Shaping a minibinder against a bacterial peptidase S26 protein

The target is a bacterial peptidase S26 domain-containing protein, or possibly one domain of it.

Target sequence: MFKVFEVSGYSLYPLLKEAERIFCIKVFSFSSLKPLDIVVFYKEPQGLMIKQIKSIDQEQYFVVGTNADSIDSRDFGTISKNEIKYKLLFKF

The site consists of strands and a neighboring loop, rich in phenylalanine, with some basic residues and serines. The binder is a 64-residue minibinder.

Starting sequence: MYAHDSKATLLPIVKELREHGAEVVETRVARDTTVYELIDNGRVVVRFTLRGDRATIRVFDYFQ

Co-folded model of the target and the binder:
Amino acid sequence: MFKVFEVSGYSLYPLLKEAERIFCIKVFSFSSLKPLDIVVFYKEPQGLMIKQIKSIDQEQYFVVGTNADSIDSRDFGTISKNEIKYKLLFKF
Amino acid sequence: MYAHDSKATLLPIVKELREHGAEVVETRVARDTTVYELIDNGRVVVRFTLRGDRATIRVFDYFQ
């Protein structure tokens, strides 16, 4: 149900900084997701990614990083809820 | 390990944990201090200590 990740890379810098730890909860079909939530999802070929939800339309999630170098929905389009594996609860 | 948050930030986190079916035990330890403990497999994995408007967060090593 829960997972700790260590932040690597800069796509959410300075919101999340490299080497910060984040405590996350698993996303299920009943889980509530809203704009500004930070989510962990899997995307081929990049692998496991972390981004912030900017907008939601009919269970399609537009996710973005805060860094200029972010590869996100502006590049690959929206993701579906079943691609979203974890949601950030807090950093520590 | 500590994180500092407010009461307003902490309580929505506790609510979400409970909505996911997680066991969160609430204990008043002083008139101004409430402790919330997230239990996983019979062990405390996170302790939130709310004193006044200030919150501290401890994540236990055996979970990490």
């Amino acid at each position: 149900m829960f997972k700790v990740f260590e932040v690597s890379g800069y796509s959410l810098y300075p919101l999340l900084k490299e080497a910060e730890r984040i405590f996350c909860i698993k996303v299920f079909s009943f889980s509530s997701l809203k704009p500004l939530d930070i989510v962990v999802f899997y995307k081929e070929p990049q692998g496991l990614m972390i981004k912030q939800i900017k907008s939601i339309d009919q269970e399609q999630y537009f996710v973005v990083g805060t860094n200029a170098d972010s590869i996100d929905s502006r590049d690959f389009g929206t993701i579906s809820k079943n691609e979203i594996k974890y949601k950030l609860l807090f950093k520590f | 390990m500590y994180a500092h948050d407010s009461k307003a930030t902490l309580l929505p986190i506790v609510k979400e944990l409970r909505e996911h079916g997680a066991e969160v035990v609430e204990t008043r330890v002083a008139r101004d201090t409430t402790v919330y403990e997230l239990i996983d497999n019979g062990r405390v994995v996170v302790r939130f200590t709310l004193r006044g408007d200030r919150a501290t967060i401890r994540v236990f090593d055996y979970f990490q």

All structures and binding outcomes here are computed, not measured. Each mutant is made from and compared with the reference, the best design so far, initially the starting sequence.

What happens with L17I in the binder's helix and Q64Y at its tail?

Result: Predicted binding is improved, and this mutant becomes the reference. Ile17 keeps leucine's contacts with target Phe2 and Leu89. Tyr64 trades a hydrogen bond to target Arg21 for packing against Arg21 and Val4, retaining Phe92. The broader ring may help, but neither edit is isolated here.

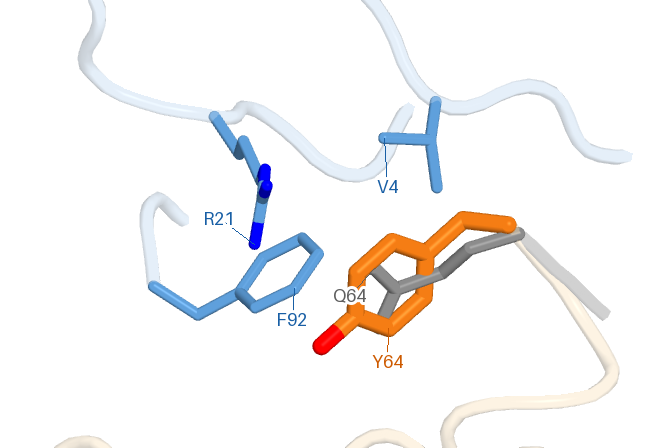
Q64Y, with the old side chain gray, the new one orange, and target Val4, Arg21 and Phe92 blue. Throughout, dashed lines are the polar contacts of just the one model drawn; only those that persist from model to model count as bonds in the text.

What does F63N do in the tail loop?

Result: Predicted binding is reduced. Phe63 lies against target Phe2, Val4 and Phe23, whereas the small, polar asparagine finds no stable partner. Binder Tyr64 also loses its contacts, suggesting that Phe63 anchors the tail.

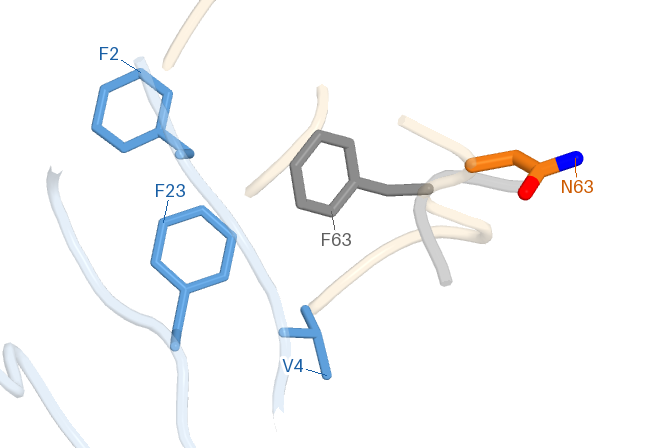
F63N beside target Phe2, Val4 and Phe23.

How does H20F, exchanging rings in the helix, fare?

Result: It is predicted to bind far more weakly. His20 nestles among target Met1, Ile25, Phe28, Phe30 and Ser31, hydrogen bonding to the serine. Phenylalanine keeps only Ile25 and Ser31 and cannot form that bond, so this pocket seems to need more than a ring.

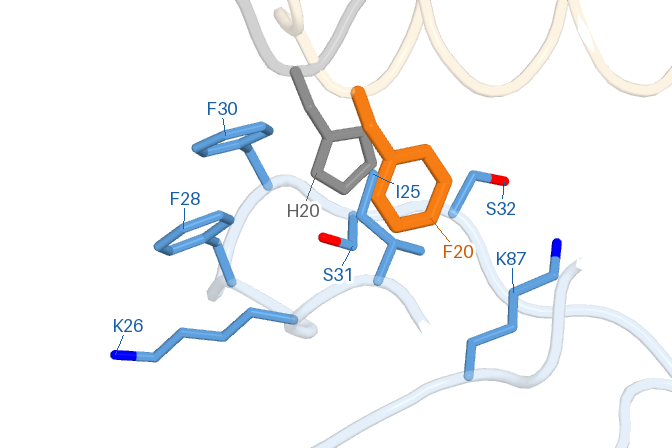
H20F among target Ile25, Phe28, Phe30 and Ser31.

What if the helix takes E19V and H20L, and the tail F63V?

Result: The predicted loss is large. The model cannot place this mutant reliably, so there are no new contacts to interpret. Glu19 only grazes target Phe30 in the reference, making the loss of the binder's well-packed His20 and Phe63 a likelier cause.

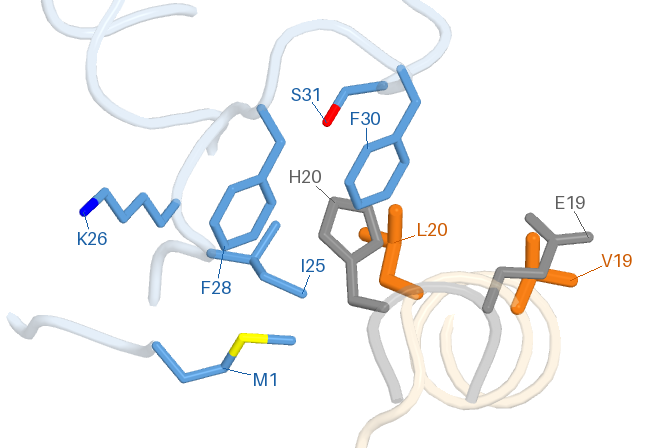
H20L and E19V near target Ile25, Phe28, Phe30 and Ser31.

How about the strand edits A3M and V59A, with F63Y?

Result: Predicted binding is sharply reduced. Met3 loses alanine's contact with target Phe92, while Ala59 keeps Phe92 but falls short of Phe23 and Phe90. Tyr63 merely brushes target Val4, perhaps because its hydroxyl suits the oily patch poorly. Any of these could contribute.

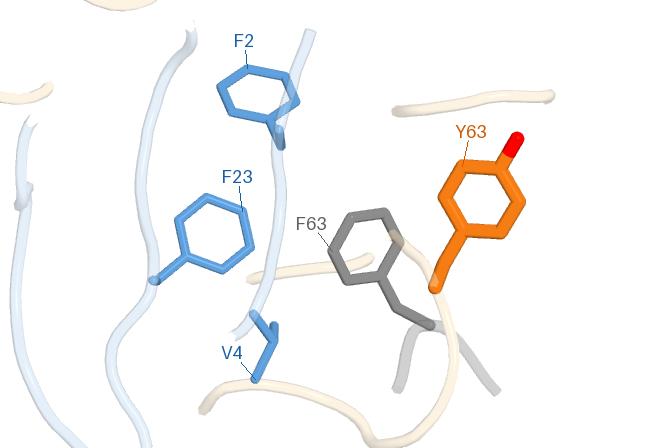
F63Y beside target Phe2, Val4 and Phe23.

What follows from pairing I17V in the helix with L38M in a strand?

Result: Predicted binding is essentially unchanged, and the reference stays. Val17 keeps target Phe2 but loses Leu89, and Met38 gives up target Phe2 and Phe23. Binder Asp40 and Val45 now meet Phe2, which may compensate.

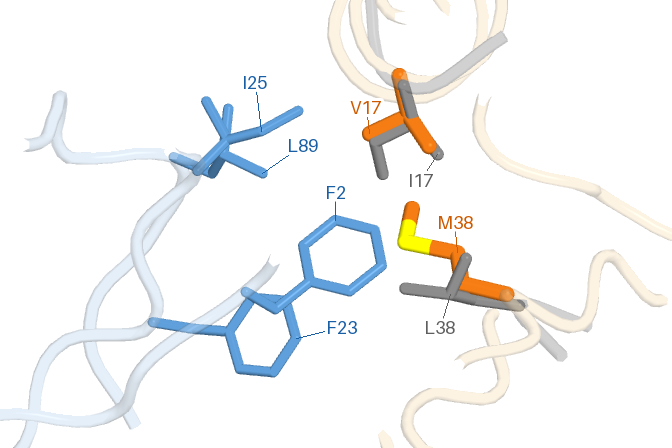
I17V and L38M with target Phe2, Phe23, Ile25 and Leu89.

Does V45I, adding one carbon to a strand residue, matter?

Result: It is predicted to bind more tightly and becomes the reference. Val45 has no lasting target contact, but Ile45 reaches target Phe2 and Phe23. The longer hydrophobic side chain probably fills a gap beside those rings.

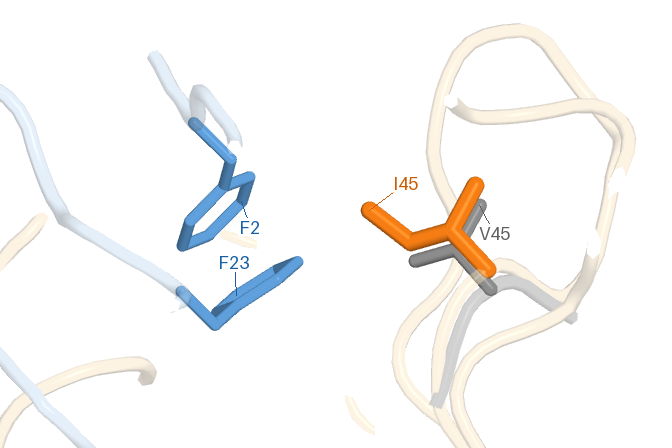
V45I beside target Phe2 and Phe23.

What about a charge in the tail, F63D?

Result: This is predicted to be very harmful. Aspartate abandons target Phe2, Val4 and Phe23, and binder Val59 and Tyr64 also lose packing. Burying a charge on that nonpolar surface would presumably be costly.

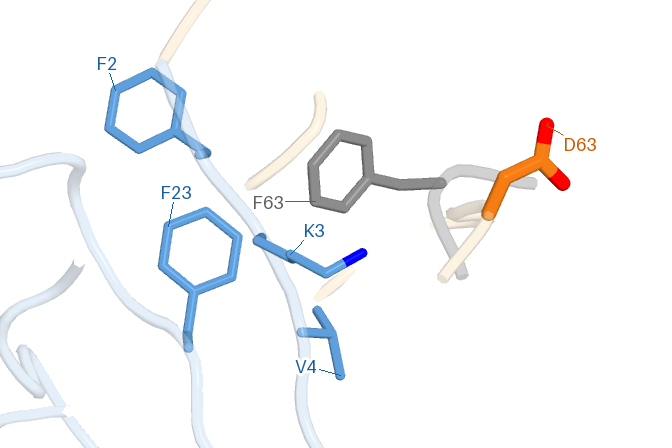
F63D near target Phe2, Lys3, Val4 and Phe23.

How do I13V in the helix, I57Y in a strand and Y64I work together?

Result: The mutant is less likely to bind, by the model. The shorter Val13 now only skims target Leu89 and Phe90, while Tyr57 retains Phe90. Ile64 keeps target Phe92 but loses Val4 and Arg21. Thinner packing at helix and tail is a plausible cause.

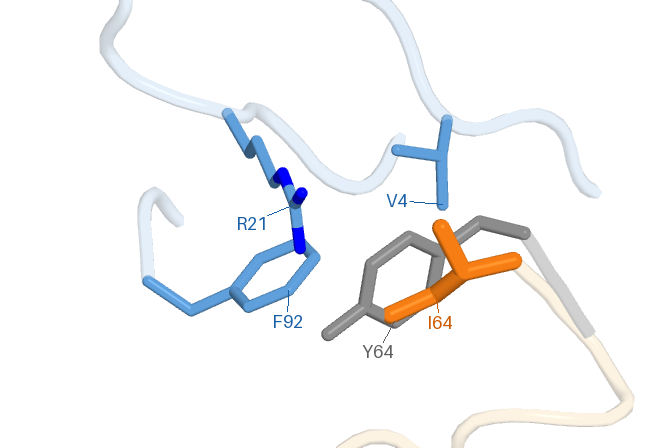
Y64I with target Val4, Arg21 and Phe92.

What comes of M1F at the binder's amino terminus, together with I17M?

Result: Predicted binding is reduced. Phe1 still meets target Phe92, and Met17 still meets target Phe2 and Leu89, so the contacts do not explain the difference.

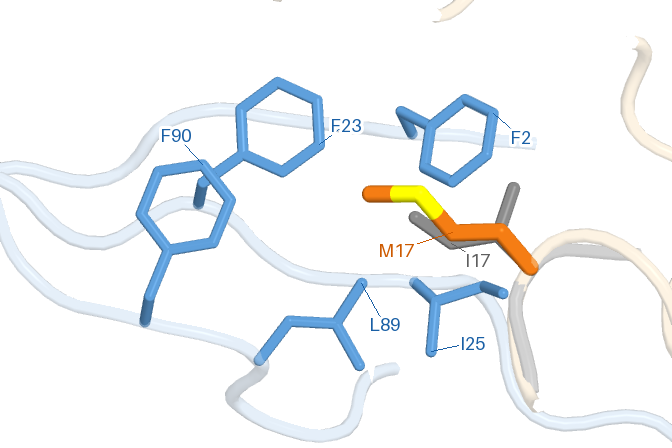
I17M near target Phe2, Phe23, Leu89 and Phe90.

Where do I13L, I57V and Y64Q lead?

Result: They bring a predicted loss. Leu13 keeps target Leu89 but loses Phe90, which Val57 still touches. Gln64 restores the hydrogen bond to target Arg21 but surrenders the ring's packing on Val4 and Arg21. The bond apparently cannot offset the combined losses.

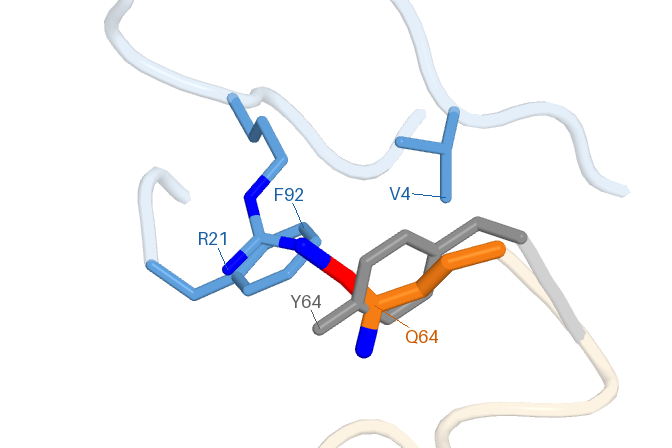
Y64Q with target Val4, Arg21 and Phe92.

What should we expect from H20L, I57M and Y64F?

Result: This mutant is predicted to bind much more weakly. Met57 and Phe64 preserve their predecessors' contacts, but Leu20 retains only target Ile25 and Phe30, with no hydrogen bond to Ser31. Binder Glu16 also loses its packing on target Lys87. Suspicion falls on position 20, though it is not isolated here.

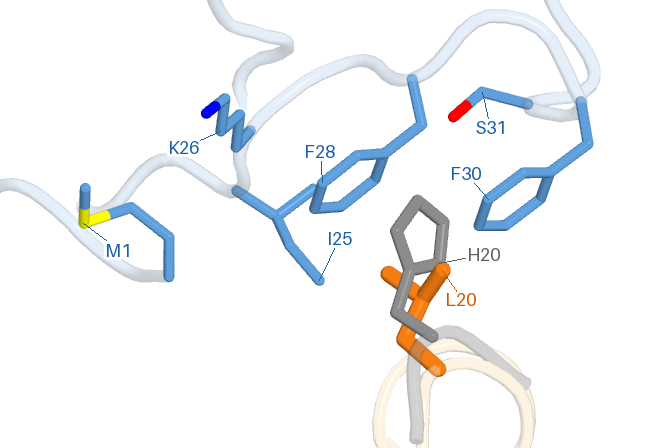
H20L among target Met1, Ile25, Phe28, Phe30 and Ser31.

How does the binder respond to M1E, I45Y and I57E?

Result: There is a large predicted loss. Glu1 leaves target Phe92, Tyr45 loses target Phe2 and Phe23, and Glu57 shifts from target Phe90 to Phe92. Carboxylates probably suit this aromatic surface poorly, and tyrosine may be too bulky at 45.

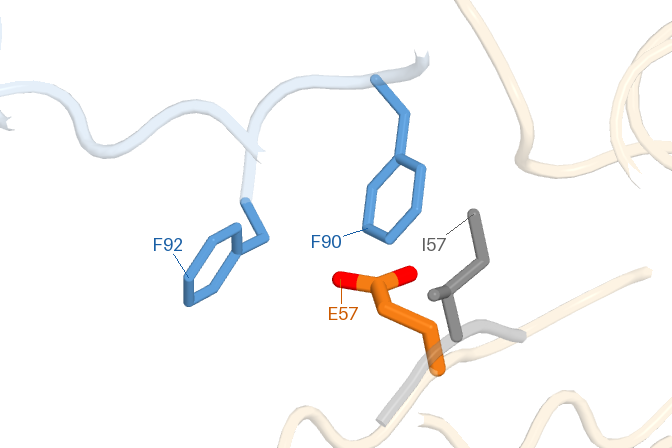
I57E beside target Phe90 and Phe92.

What about D5M, F48W and I57V, all in the binder's strands?

Result: Together they give a predicted gain and pass into the reference. Met5 reaches target Phe90, where aspartate made no stable contact, while the larger Trp48 and smaller Val57 stay against that ring. Fuller nonpolar cover of Phe90 may be the reason, but no single edit can be credited.

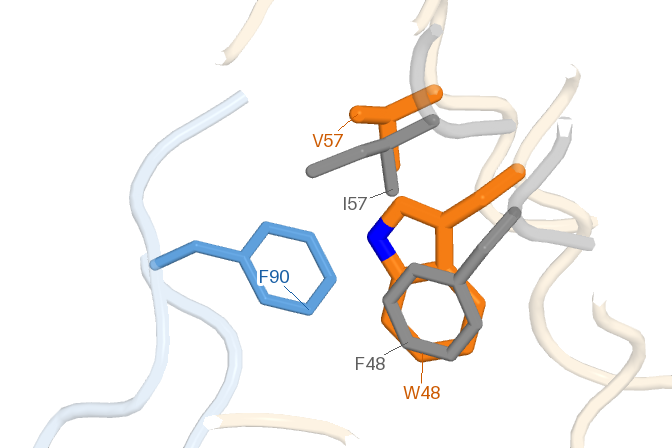
F48W and I57V around target Phe90.

What happens when V57G removes that side chain altogether?

Result: The edit is predicted to be about neutral, and the reference keeps valine. Glycine loses target Phe90, but binder Ala3 now touches it, perhaps making up the difference.

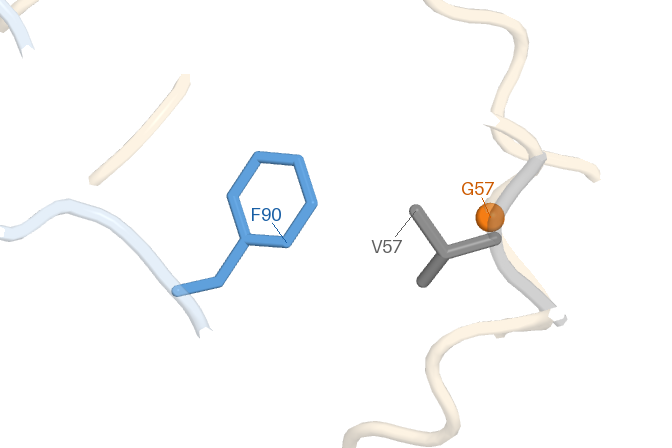
V57G beside target Phe90.

How does E19V fare alongside V59L?

Result: The pair is predicted to be harmful. Val19, like glutamate, only grazes target Phe30. Leu59 exchanges target Phe90 for Val4, and binder Tyr64 loses target Phe92. Despite new contacts elsewhere, leucine may crowd a space that valine fits.

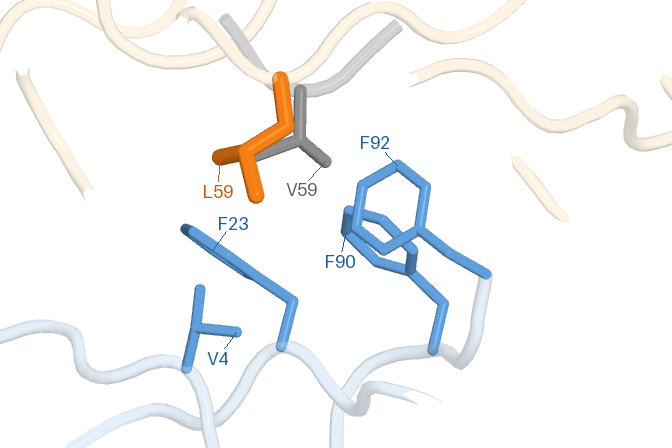
V59L among target Val4, Phe23, Phe90 and Phe92.

What does the strand edit R43E do with F63N and Y64Q?

Result: Predicted binding is reduced. Position 43 makes no steady contact either way. Asn63 only brushes target Val4, and Gln64 target Phe2, so the loss of the tail's aromatic packing is the likely cause.

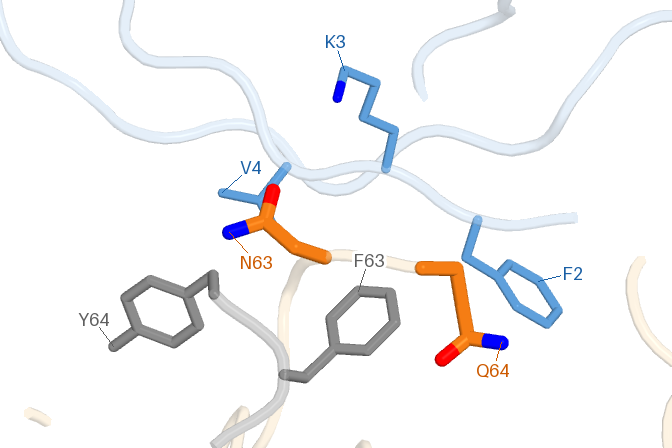
Y64Q and F63N near target Phe2, Lys3 and Val4, with the old binder laid onto the new pose.

The best design overall carries D5M, L17I, V45I, F48W, I57V and Q64Y. It is predicted to bind far more tightly than the start, with a confidently modelled interface.

Final sequence: MYAHMSKATLLPIVKEIREHGAEVVETRVARDTTVYELIDNGRVIVRWTLRGDRATVRVFDYFY

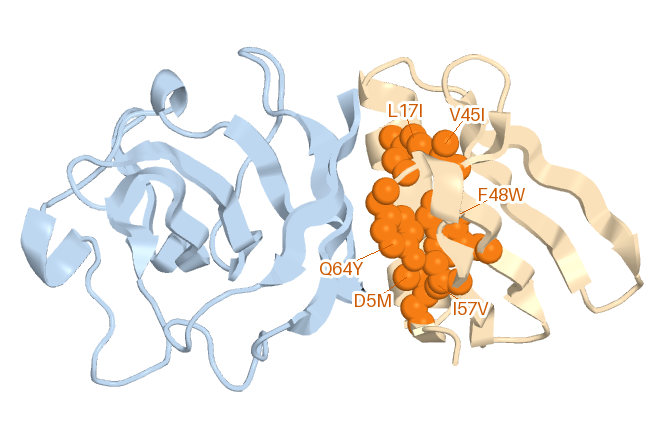
The final complex, target pale blue and binder pale orange, with side chains that differ from the start as orange spheres.

What, then, does this target want? The predictions favor closely fitted hydrophobic cover of its strands. Binder Ile17, Leu38 and Ile45 meet target Phe2, while binder Met5, Ile13, Val46, Trp48 and Val59 surround target Phe90. Position 57 tolerates shrinking in that setting. At the tail, they favor rings: Phe63 on target Phe2, Val4 and Phe23, and Tyr64 on target Val4, Arg21 and Phe92.

The favored design also keeps polar contacts, with His20 hydrogen bonded to target Ser31 and Glu16, never varied, in a salt bridge with target Lys87. The predictions argue against making position 20 purely hydrophobic or putting a small polar or charged residue at 63. Less certainly, since these edits came in combinations, they also disfavor resizing Val59, tyrosine at 45, and acidic side chains facing target Phe90 and Phe92.